# Fitting an antibody to the acidic helices of a UPF0223 protein

How does an antibody grip a surface where acidic side chains sit right beside greasy ones? Carboxylates are costly to pull out of water without a polar partner, while hydrocarbon patches favor being covered. A largely helical site on a UPF0223 family protein from Bacillaceae poses both problems at once.

Target sequence: MSDQVYFPISQNWSTEEVIDVVQFFEVVHQAYMKGASREEIMSAYRAFQQVVPSKSEEKQHFKEYEKQSGEIPFYVVRNAKQAKAGAIIRMN

Starting antibody Fv: VH: QVQLVQSGAEVKKPGSSVKVSCKASGGSASIVLYSWVRQAPGQGLEWMGGIIPILGIVNYAQKFQGRVTITADESTSTAYMELSSLRSEDTAVYYCARLGGKDLLTGSLSIVWGQGTLVTVSS VL: AIRMTQSPSSVSASVGDRVTITCRASQGIGYRLAWYQQKPGRAPKLLISTASARASGVPSRFSGGGSGRGFTLTISSLQLEDFATYYCQQLYSKDLTFGQGTKVEIK

Backbone model:
């Protein structure tokens, strides 16, 4: 996570799980900055889902991230899912 | 492309403390874990603890509880490990290791080691 | 803390031999396991992470497998540069414990 936005961290997560969660939101941020490849976004999202498998918990984390950052992880993931292999996802 | 450079070897007396530094260069990941690992002569690797500096998360191995302090300075990309109340059994090479995250395309972790710092504890 | 147990503690082998090293965790750790190679006087070097993912530049003769509690590192055809000590490390919990090591020696 850069010096811009904090997001929720669970005390129950192992060190690698914390890194996986943070890495996903860093990829979301990159999609809003320089862009991020479809493959990077989907890989980071799958790792996030392994740590946060509940959809209701995922929505809570996504909402909190959006509240702090103004960036919308749902749209980043959706755009990546709909894109061709190798596409670069750029949010505005 | 990340390189870790540790501070130089030290000779210490029993009961004193040592502080070892580990400076990272060439890395660009914003979230990293620094681990401290020691290796006594002829022995295996022993994890001592670690820090995720940007999050302020520190964990210590139970064996070193109360004797080890791990800190970091984000502005210089440097991690520190301080071990107090030194004994002869603490004579070892002390390594730092940096986990910079996962290669999102291959799934391989980015783990790089420093060169090691010999700490000798003798009277 | 999760205990990691390697076997064998040492193996004597010749160039070209197939060498298999095992690592057993005291509880399930999923795929969160790394293998390292260490030569005398040198820092450890990452070989395998996530149980089976080879690090960049690691020859294909090194392979990792397993999940849960049991893991293997296999060297399919031992080379001169492979004589070293090998360690597993679990990356599942907050304390990132190592196995005790396996020394691979020239016969």
């Amino acid at each position: 996570m850069s010096d811009q936005v904090y997001f929720p961290i669970s005390q129950n997560w192992s060190t690698e799980e914390v890194i996986d969660v943070v890495q996903f939101f860093e990829v979301v941020h990159q999609a809003y900055m320089k862009g991020a490849s479809r493959e990077e976004i989907m890989s980071a999202y799958r790792a996030f889902q392994q740590v946060v498998p509940s959809k209701s918990e995922e929505k809570q984390h996504f909402k909190e991230y959006e509240k702090q950052s103004g960036e919308i992880p749902f749209y980043v993931v959706r755009n990546a899912k709909q894109a061709k292999a190798g596409a670069i996802i750029r949010m505005n | 492309q990340v390189q870790l450079v540790q501070s130089g070897a030290e000779v210490k007396k029993p009961g004193s403390s040592v502080k070892v530094s580990c400076k990272a260069s060439g890395g660009s990941a914003s979230i990293v874990l620094y681990s401290w690992v020691r290796q006594a002569p002829g022995q295996g690797l022993e994890w001592m603890g670690g820090i995720i500096p940007i999050l302020g998360i520190v964990n210590y191995a139970q064996k070193f509880q109360g004797r080890v302090t791990i800190t970091a300075d984000e502005s210089t990309s440097t991690a520190y490990m301080e071990l107090s109340s030194l004994r002869s059994e603490d004579t070892a090479v002390y390594y730092c290791a940096r986990l910079g995250g996962k290669d999102l395309l291959t799934g391989s972790l980015s783990i790089v080691w420093g060169q090691g710092t010999l700490v000798t504890v003798s009277s | 803390a999760i205990r990691m147990t390697q076997s064998p503690s040492s193996v004597s082998a010749s160039v070209g031999d197939r060498v298999t090293i095992t690592c057993r965790a005291s509880q399930g750790i999923g795929y969160r396991l790394a293998w390292y190679q260490q030569k005398p006087g040198r820092a450890p070097k990452l070989l395998i992470s996530t149980a089976s993912a080879r690090a960049s530049g690691v020859p294909s003769r090194f392979s990792g497998g397993g999940s849960g509690r049991g893991f293997t590192l296999t060297i399919s055809s031992l080379q001169l540069e492979d004589f070293a000590t090998y360690y597993c490390q679990q990356l599942y919990s907050k304390d990132l414990t190592f196995g005790q090591g396996t020394k691979v020696e020239i016969k």

Each reported effect comes from rating a predicted interface, so structures and outcomes alike are computed, not measured. Every round makes one swap in the baseline, the best design so far. Antibody residues are labelled VH or VL, and the rest belong to the target. Numbering runs sequentially along each chain.

## Round 1: VH K102Y

VH Lys102, in CDR-H3, forms a salt bridge with Asp20 and hydrogen-bonds to Gln23 through its backbone. Tyrosine here is predicted to destabilize the complex severely. No reliable binding arrangement emerges, perhaps because a neutral, rigid ring cannot replace a flexible cation beside Asp20.

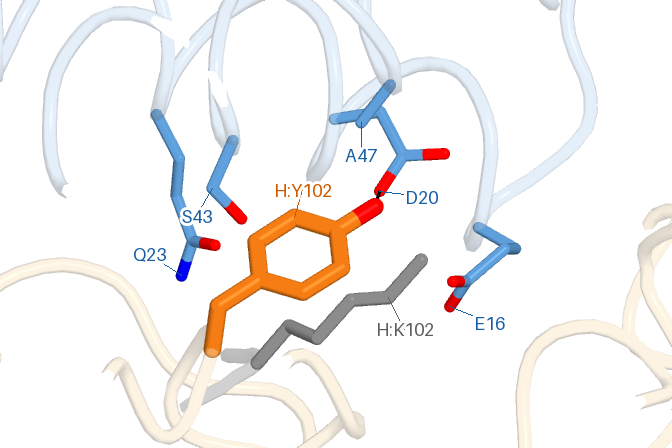
VH K102Y near Glu16, Asp20 and Gln23, with the old side chain gray, the new one orange and target residues blue. Each close-up shows one of several predicted models, with close polar atoms joined by dashes; the text goes by what most predictions agree on, which may be fewer bonds.

## Round 2: VH S30G

In CDR-H1, VH Ser30 hydrogen-bonds to Glu26. Trimming it to glycine is predicted to stabilize the complex, and this becomes the baseline.

Glycine only grazes Glu26, but neighboring VH Ile31 now packs against that glutamate and offers it a backbone hydrogen bond. Glycine's flexibility may let the loop settle into a closer fit.

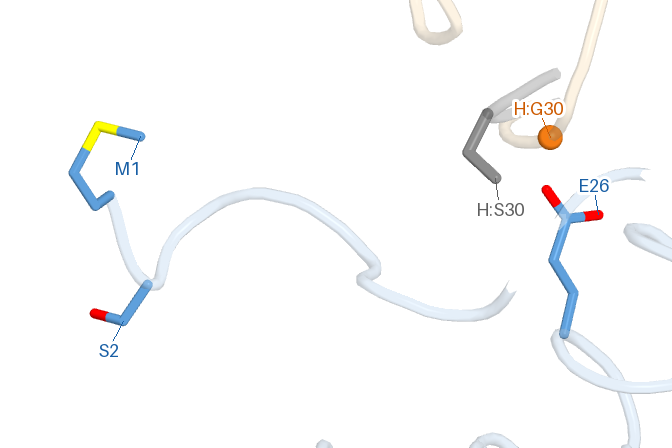
VH S30G with Met1, Ser2 and Glu26.

## Round 3: VL L91Y

VL Leu91, in CDR-L3, lightly brushes Ser14 and Glu16. With tyrosine in its place, a large destabilization is predicted. The model finds no convincing way to dock the variant. Such faint contacts hardly explain that, though the larger ring may crowd nearby loops.

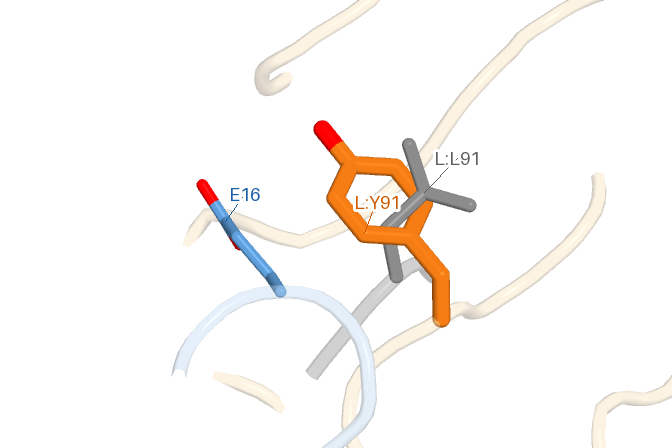
VL L91Y beside Glu16.

## Round 4: VH L105Y

This swap puts tyrosine in place of VH Leu105, a CDR-H3 residue resting on Glu39. Predicted stability is essentially unchanged, so leucine stays.

The tyrosine packs against Glu39 and Glu40 and hydrogen-bonds to Ser37. Those additions may merely repay the cost of displacing water from polar groups.

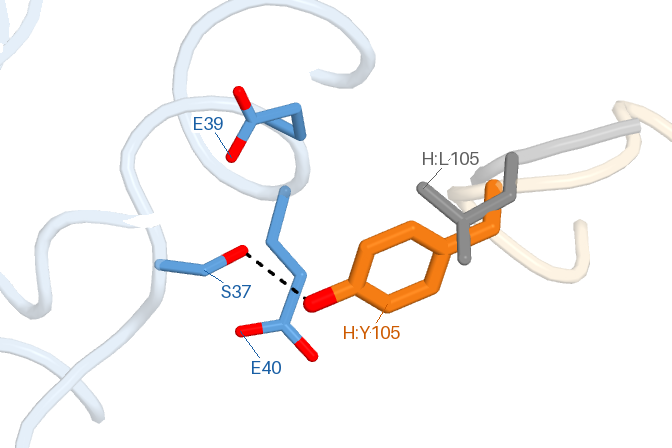
VH L105Y with Ser37, Glu39 and Glu40.

## Round 5: VH I31N

VH Ile31 lies against Ile19, Val22 and Glu26, with its backbone bonded to Glu26. Asparagine is predicted to destabilize the complex sharply, leaving no trustworthy pose. Although similar in size, its polar amide is probably a poor cover for the hydrocarbon of Ile19 and Val22.

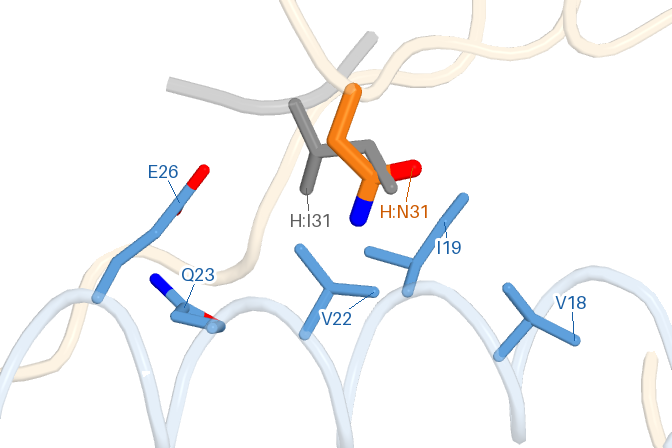
VH I31N among Val18, Ile19, Val22, Gln23 and Glu26.

## Round 6: VH G30R

VH Gly30, which just skims Glu26, becomes arginine. The prediction is a less stable complex, and glycine is kept.

Arginine does form a salt bridge with Glu26. Elsewhere, VL Arg32 pairs with Glu17 and VH Leu99 packs on Ile19. However, VH Ile31 loses its packing on Ile19 and its backbone bond to Glu26, and VH Leu104 slips off Gln23. As with serine, a side chain that engages Glu26 seems to keep VH Ile31 from its best fit.

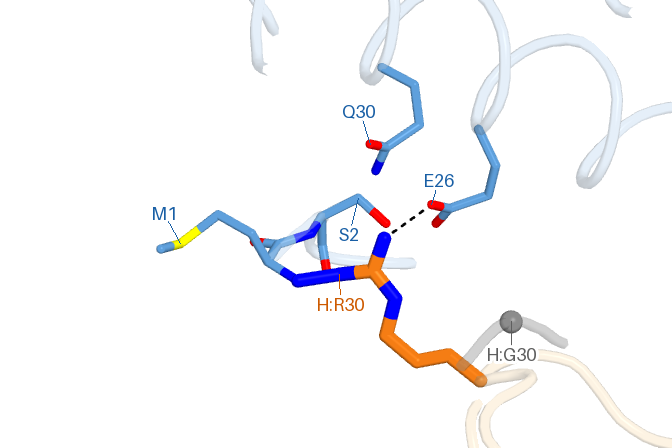
VH G30R near Glu26 and Gln30.

## Round 7: VH S110E

VH Ser110, in CDR-H3, has no lasting contact with the target. Changing it to glutamate is predicted to leave stability about the same, and the swap is not retained. Glutamate makes no steady contact either, so its charge is probably too distant to matter.

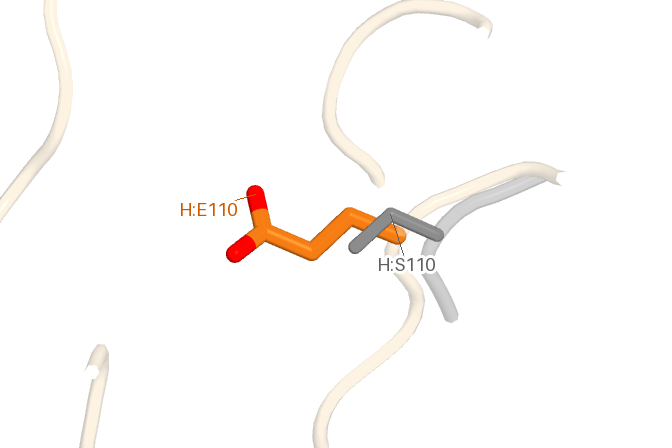
VH S110E, with no target residue close enough to draw.

## Round 8: VH N59L

VH Asn59 sits in CDR-H2, in glancing contact with Thr15. Leucine is predicted to destabilize the complex greatly, and the partners no longer dock convincingly. The light contact does not account for this. The amide may help organize the antibody's own loops.

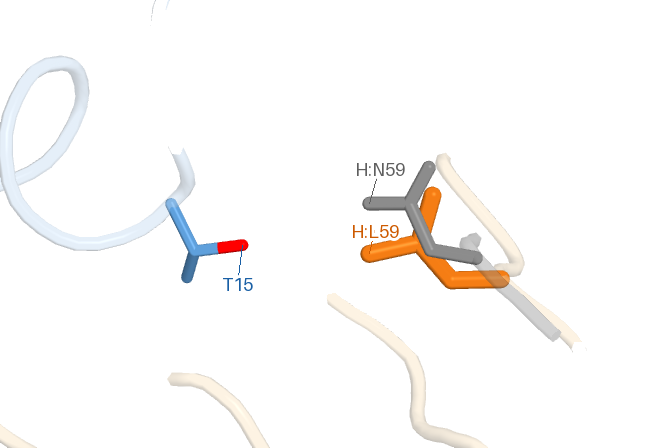
VH N59L beside Thr15.

## Round 9: VH I57E

Nearby, VH Ile57 touches Ile9 and Val18 only lightly. A glutamate here is predicted to destabilize the complex, so the baseline stands.

The new side chain still brushes Val18, but VH Ile52 loses its packing on Thr15, and VL Lys94 shifts its hydrogen bond from the backbone of Gln11 to that of Trp13. A carboxylate likely suits neither these nonpolar neighbors nor the acidic surface around them.

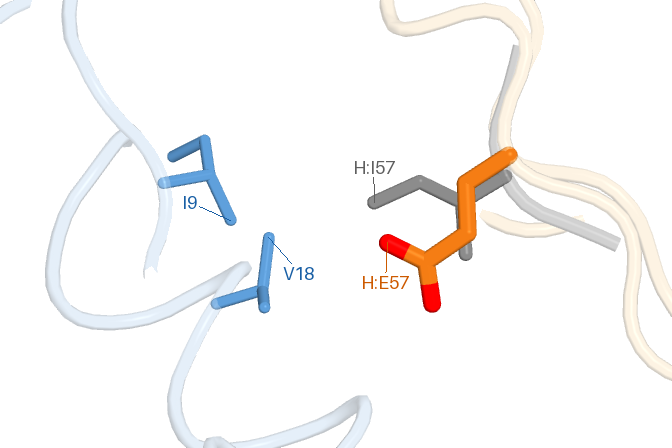
VH I57E with Ile9 and Val18.

## Round 10: VH L104T

VH Leu104, in CDR-H3, nestles among Gln23, Glu40, Ser43 and Ala44, and its backbone hydrogen-bonds to Ser43. For threonine, the model predicts heavy destabilization. No dependable pose is found, plausibly because this shorter, more polar side chain cannot fill the space between the helices.

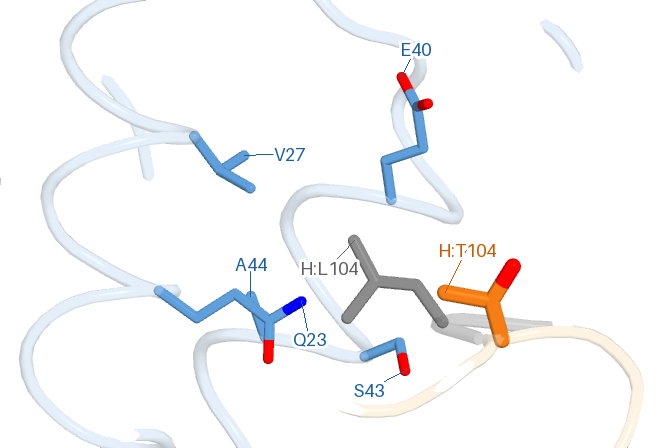
VH L104T among Gln23, Val27, Glu40, Ser43 and Ala44.

## Round 11: VH K102Q

Glutamine replaces VH Lys102, the partner of Asp20 and Gln23. The swap is predicted to destabilize the complex drastically, and the binding geometry becomes uncertain. Glutamine is flexible and can donate hydrogen bonds, so polarity alone appears insufficient without lysine's charge or reach.

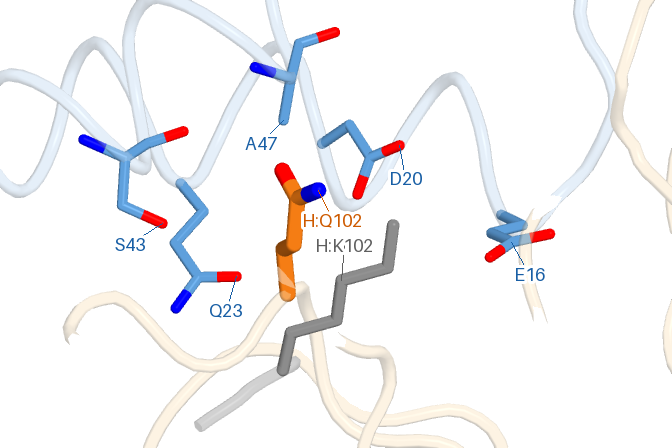
VH K102Q near Glu16, Asp20 and Gln23.

## Round 12: VH L104F

VH Leu104, lodged between Gln23 and the helix bearing Glu40, Ser43 and Ala44, now becomes phenylalanine. This is predicted to destabilize the complex, though less than threonine does.

The ring packs against Glu39 and Glu40, giving up leucine's other contacts, including the backbone bond to Ser43. Together, the variants suggest a niche that selects for shape as well as greasiness.

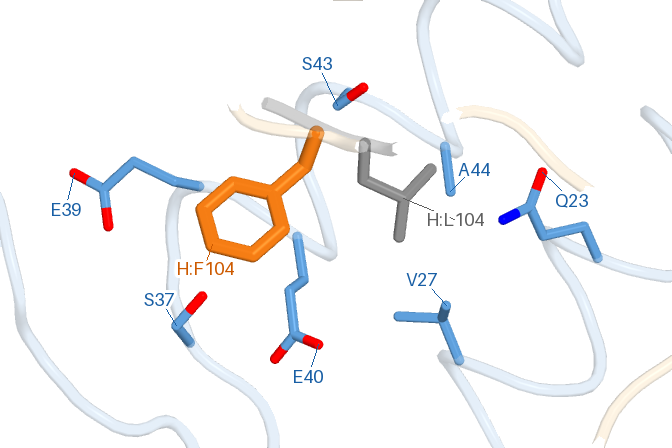
VH L104F with Gln23, Glu39, Glu40, Ser43 and Ala44.

## Round 13: VH K102L

Leucine takes the place of VH Lys102, whose amine pairs with Asp20 while its backbone bonds to Gln23. A steep loss of stability is predicted, with no credible docked structure. Aromatic, polar and aliphatic replacements all fare badly here, which points to the positive charge they all lack.

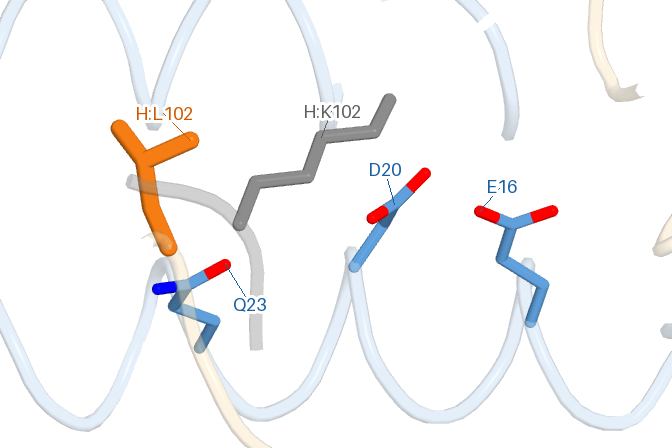
VH K102L laid onto the earlier design's pose, near Glu16, Asp20 and Gln23.

## Round 14: VH L99R

VH Leu99, at the base of CDR-H3, makes only slight contact with Ile19. Arginine is predicted to stabilize the complex substantially and joins VH Gly30 in the new baseline.

It forms a salt bridge with Glu16, taking over from VL Arg32. VH Leu33 gains packing on Ile19, VH Ile57 on Val18 and VH Leu105 on Glu40, while VH Ile31 stops packing on Glu26. An underused leucine has become a charge partner, and the likely benefit includes a snugger fit across the heavy-chain loops.

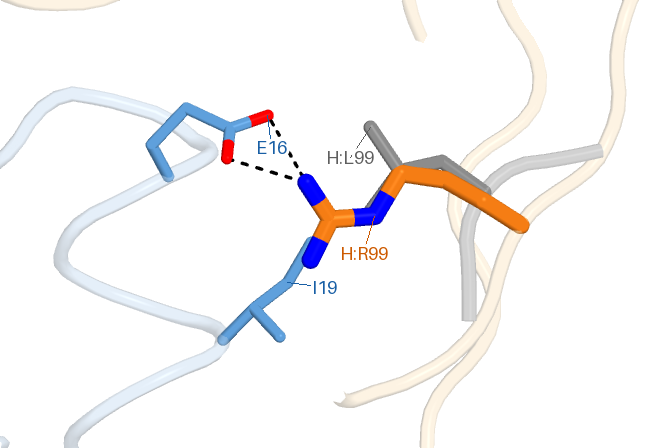
VH L99R with Glu16 and Ile19.

## Round 15: VH I31S

In this baseline, VH Ile31 covers Ile19 and Val22 and keeps its backbone bond to Glu26. Substituting serine is predicted to destabilize the complex markedly, so isoleucine remains.

Serine scarcely reaches Val22 and Glu26. VH Leu33 also loses Ile19, although VH Arg99 adds packing on Glu16. Like asparagine, serine probably lacks the hydrocarbon surface this patch needs.

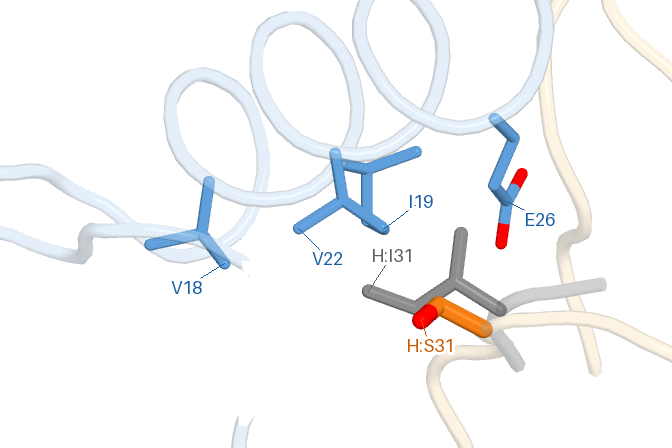
VH I31S among Val18, Ile19, Val22 and Glu26.

## Round 16: VH I57V

VH Ile57, now packed against Val18, is shortened to valine. The complex is predicted to be about equally stable, and the baseline is unchanged.

Valine makes only light contact with Ile9, Thr15 and Val18. Set beside the glutamate result, this suggests that nonpolar character matters more here than exact size.

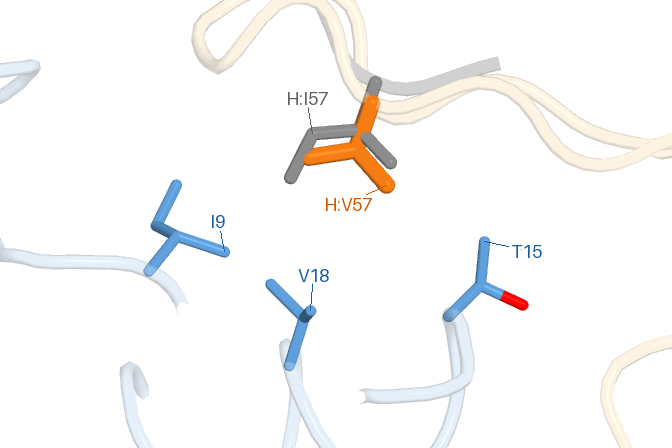
VH I57V with Ile9, Thr15 and Val18.

## What this target wants from a binder

The best design carries VH S30G and VH L99R. It is predicted to form a much more stable complex than the starting antibody, with a confidently modelled interface.

Final sequence: VH: QVQLVQSGAEVKKPGSSVKVSCKASGGSAGIVLYSWVRQAPGQGLEWMGGIIPILGIVNYAQKFQGRVTITADESTSTAYMELSSLRSEDTAVYYCARRGGKDLLTGSLSIVWGQGTLVTVSS VL: AIRMTQSPSSVSASVGDRVTITCRASQGIGYRLAWYQQKPGRAPKLLISTASARASGVPSRFSGGGSGRGFTLTISSLQLEDFATYYCQQLYSKDLTFGQGTKVEIK

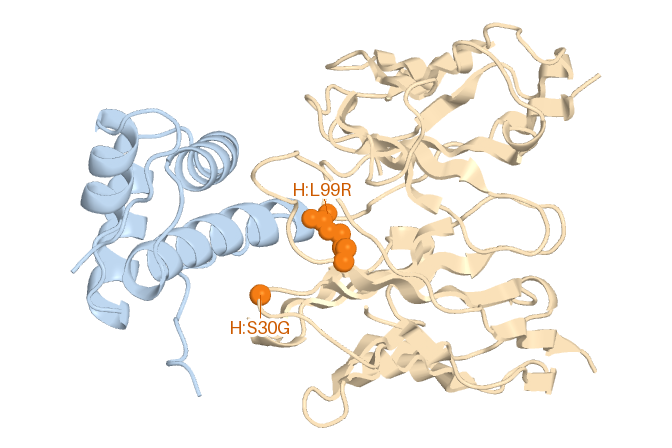
The whole final complex, with the target pale blue, the antibody pale orange and side chains that differ from the start as orange spheres.

The predictions favor well-placed positive charge near Glu16 and Asp20, which pair with VH Arg99 and VL Arg32, respectively. They also favor keeping VH Lys102, although the final model shows only its backbone bond to Gln23 and not the earlier salt bridge.

Elsewhere they favor fitted aliphatic side chains: isoleucine at VH 31 over Ile19 and Val22, leucine at VH 104 between the helices, and isoleucine or valine at VH 57 near Val18. VH Leu33, Ile52 and Leu55 extend this cover across Thr15, Ile19 and Ile9, though they are untested. Glycine is preferred at VH 30, apparently letting the adjacent backbone reach Glu26. VH Asn59 and VL Leu91, which pack on Thr15 and Glu16 in the final model, are worth preserving.

The predictions argue against neutral replacements at VH 102, polar groups on the greasy patches, aromatic rings at VH 104 or VL 91, and any new salt bridge that comes at the expense of good neighboring contacts.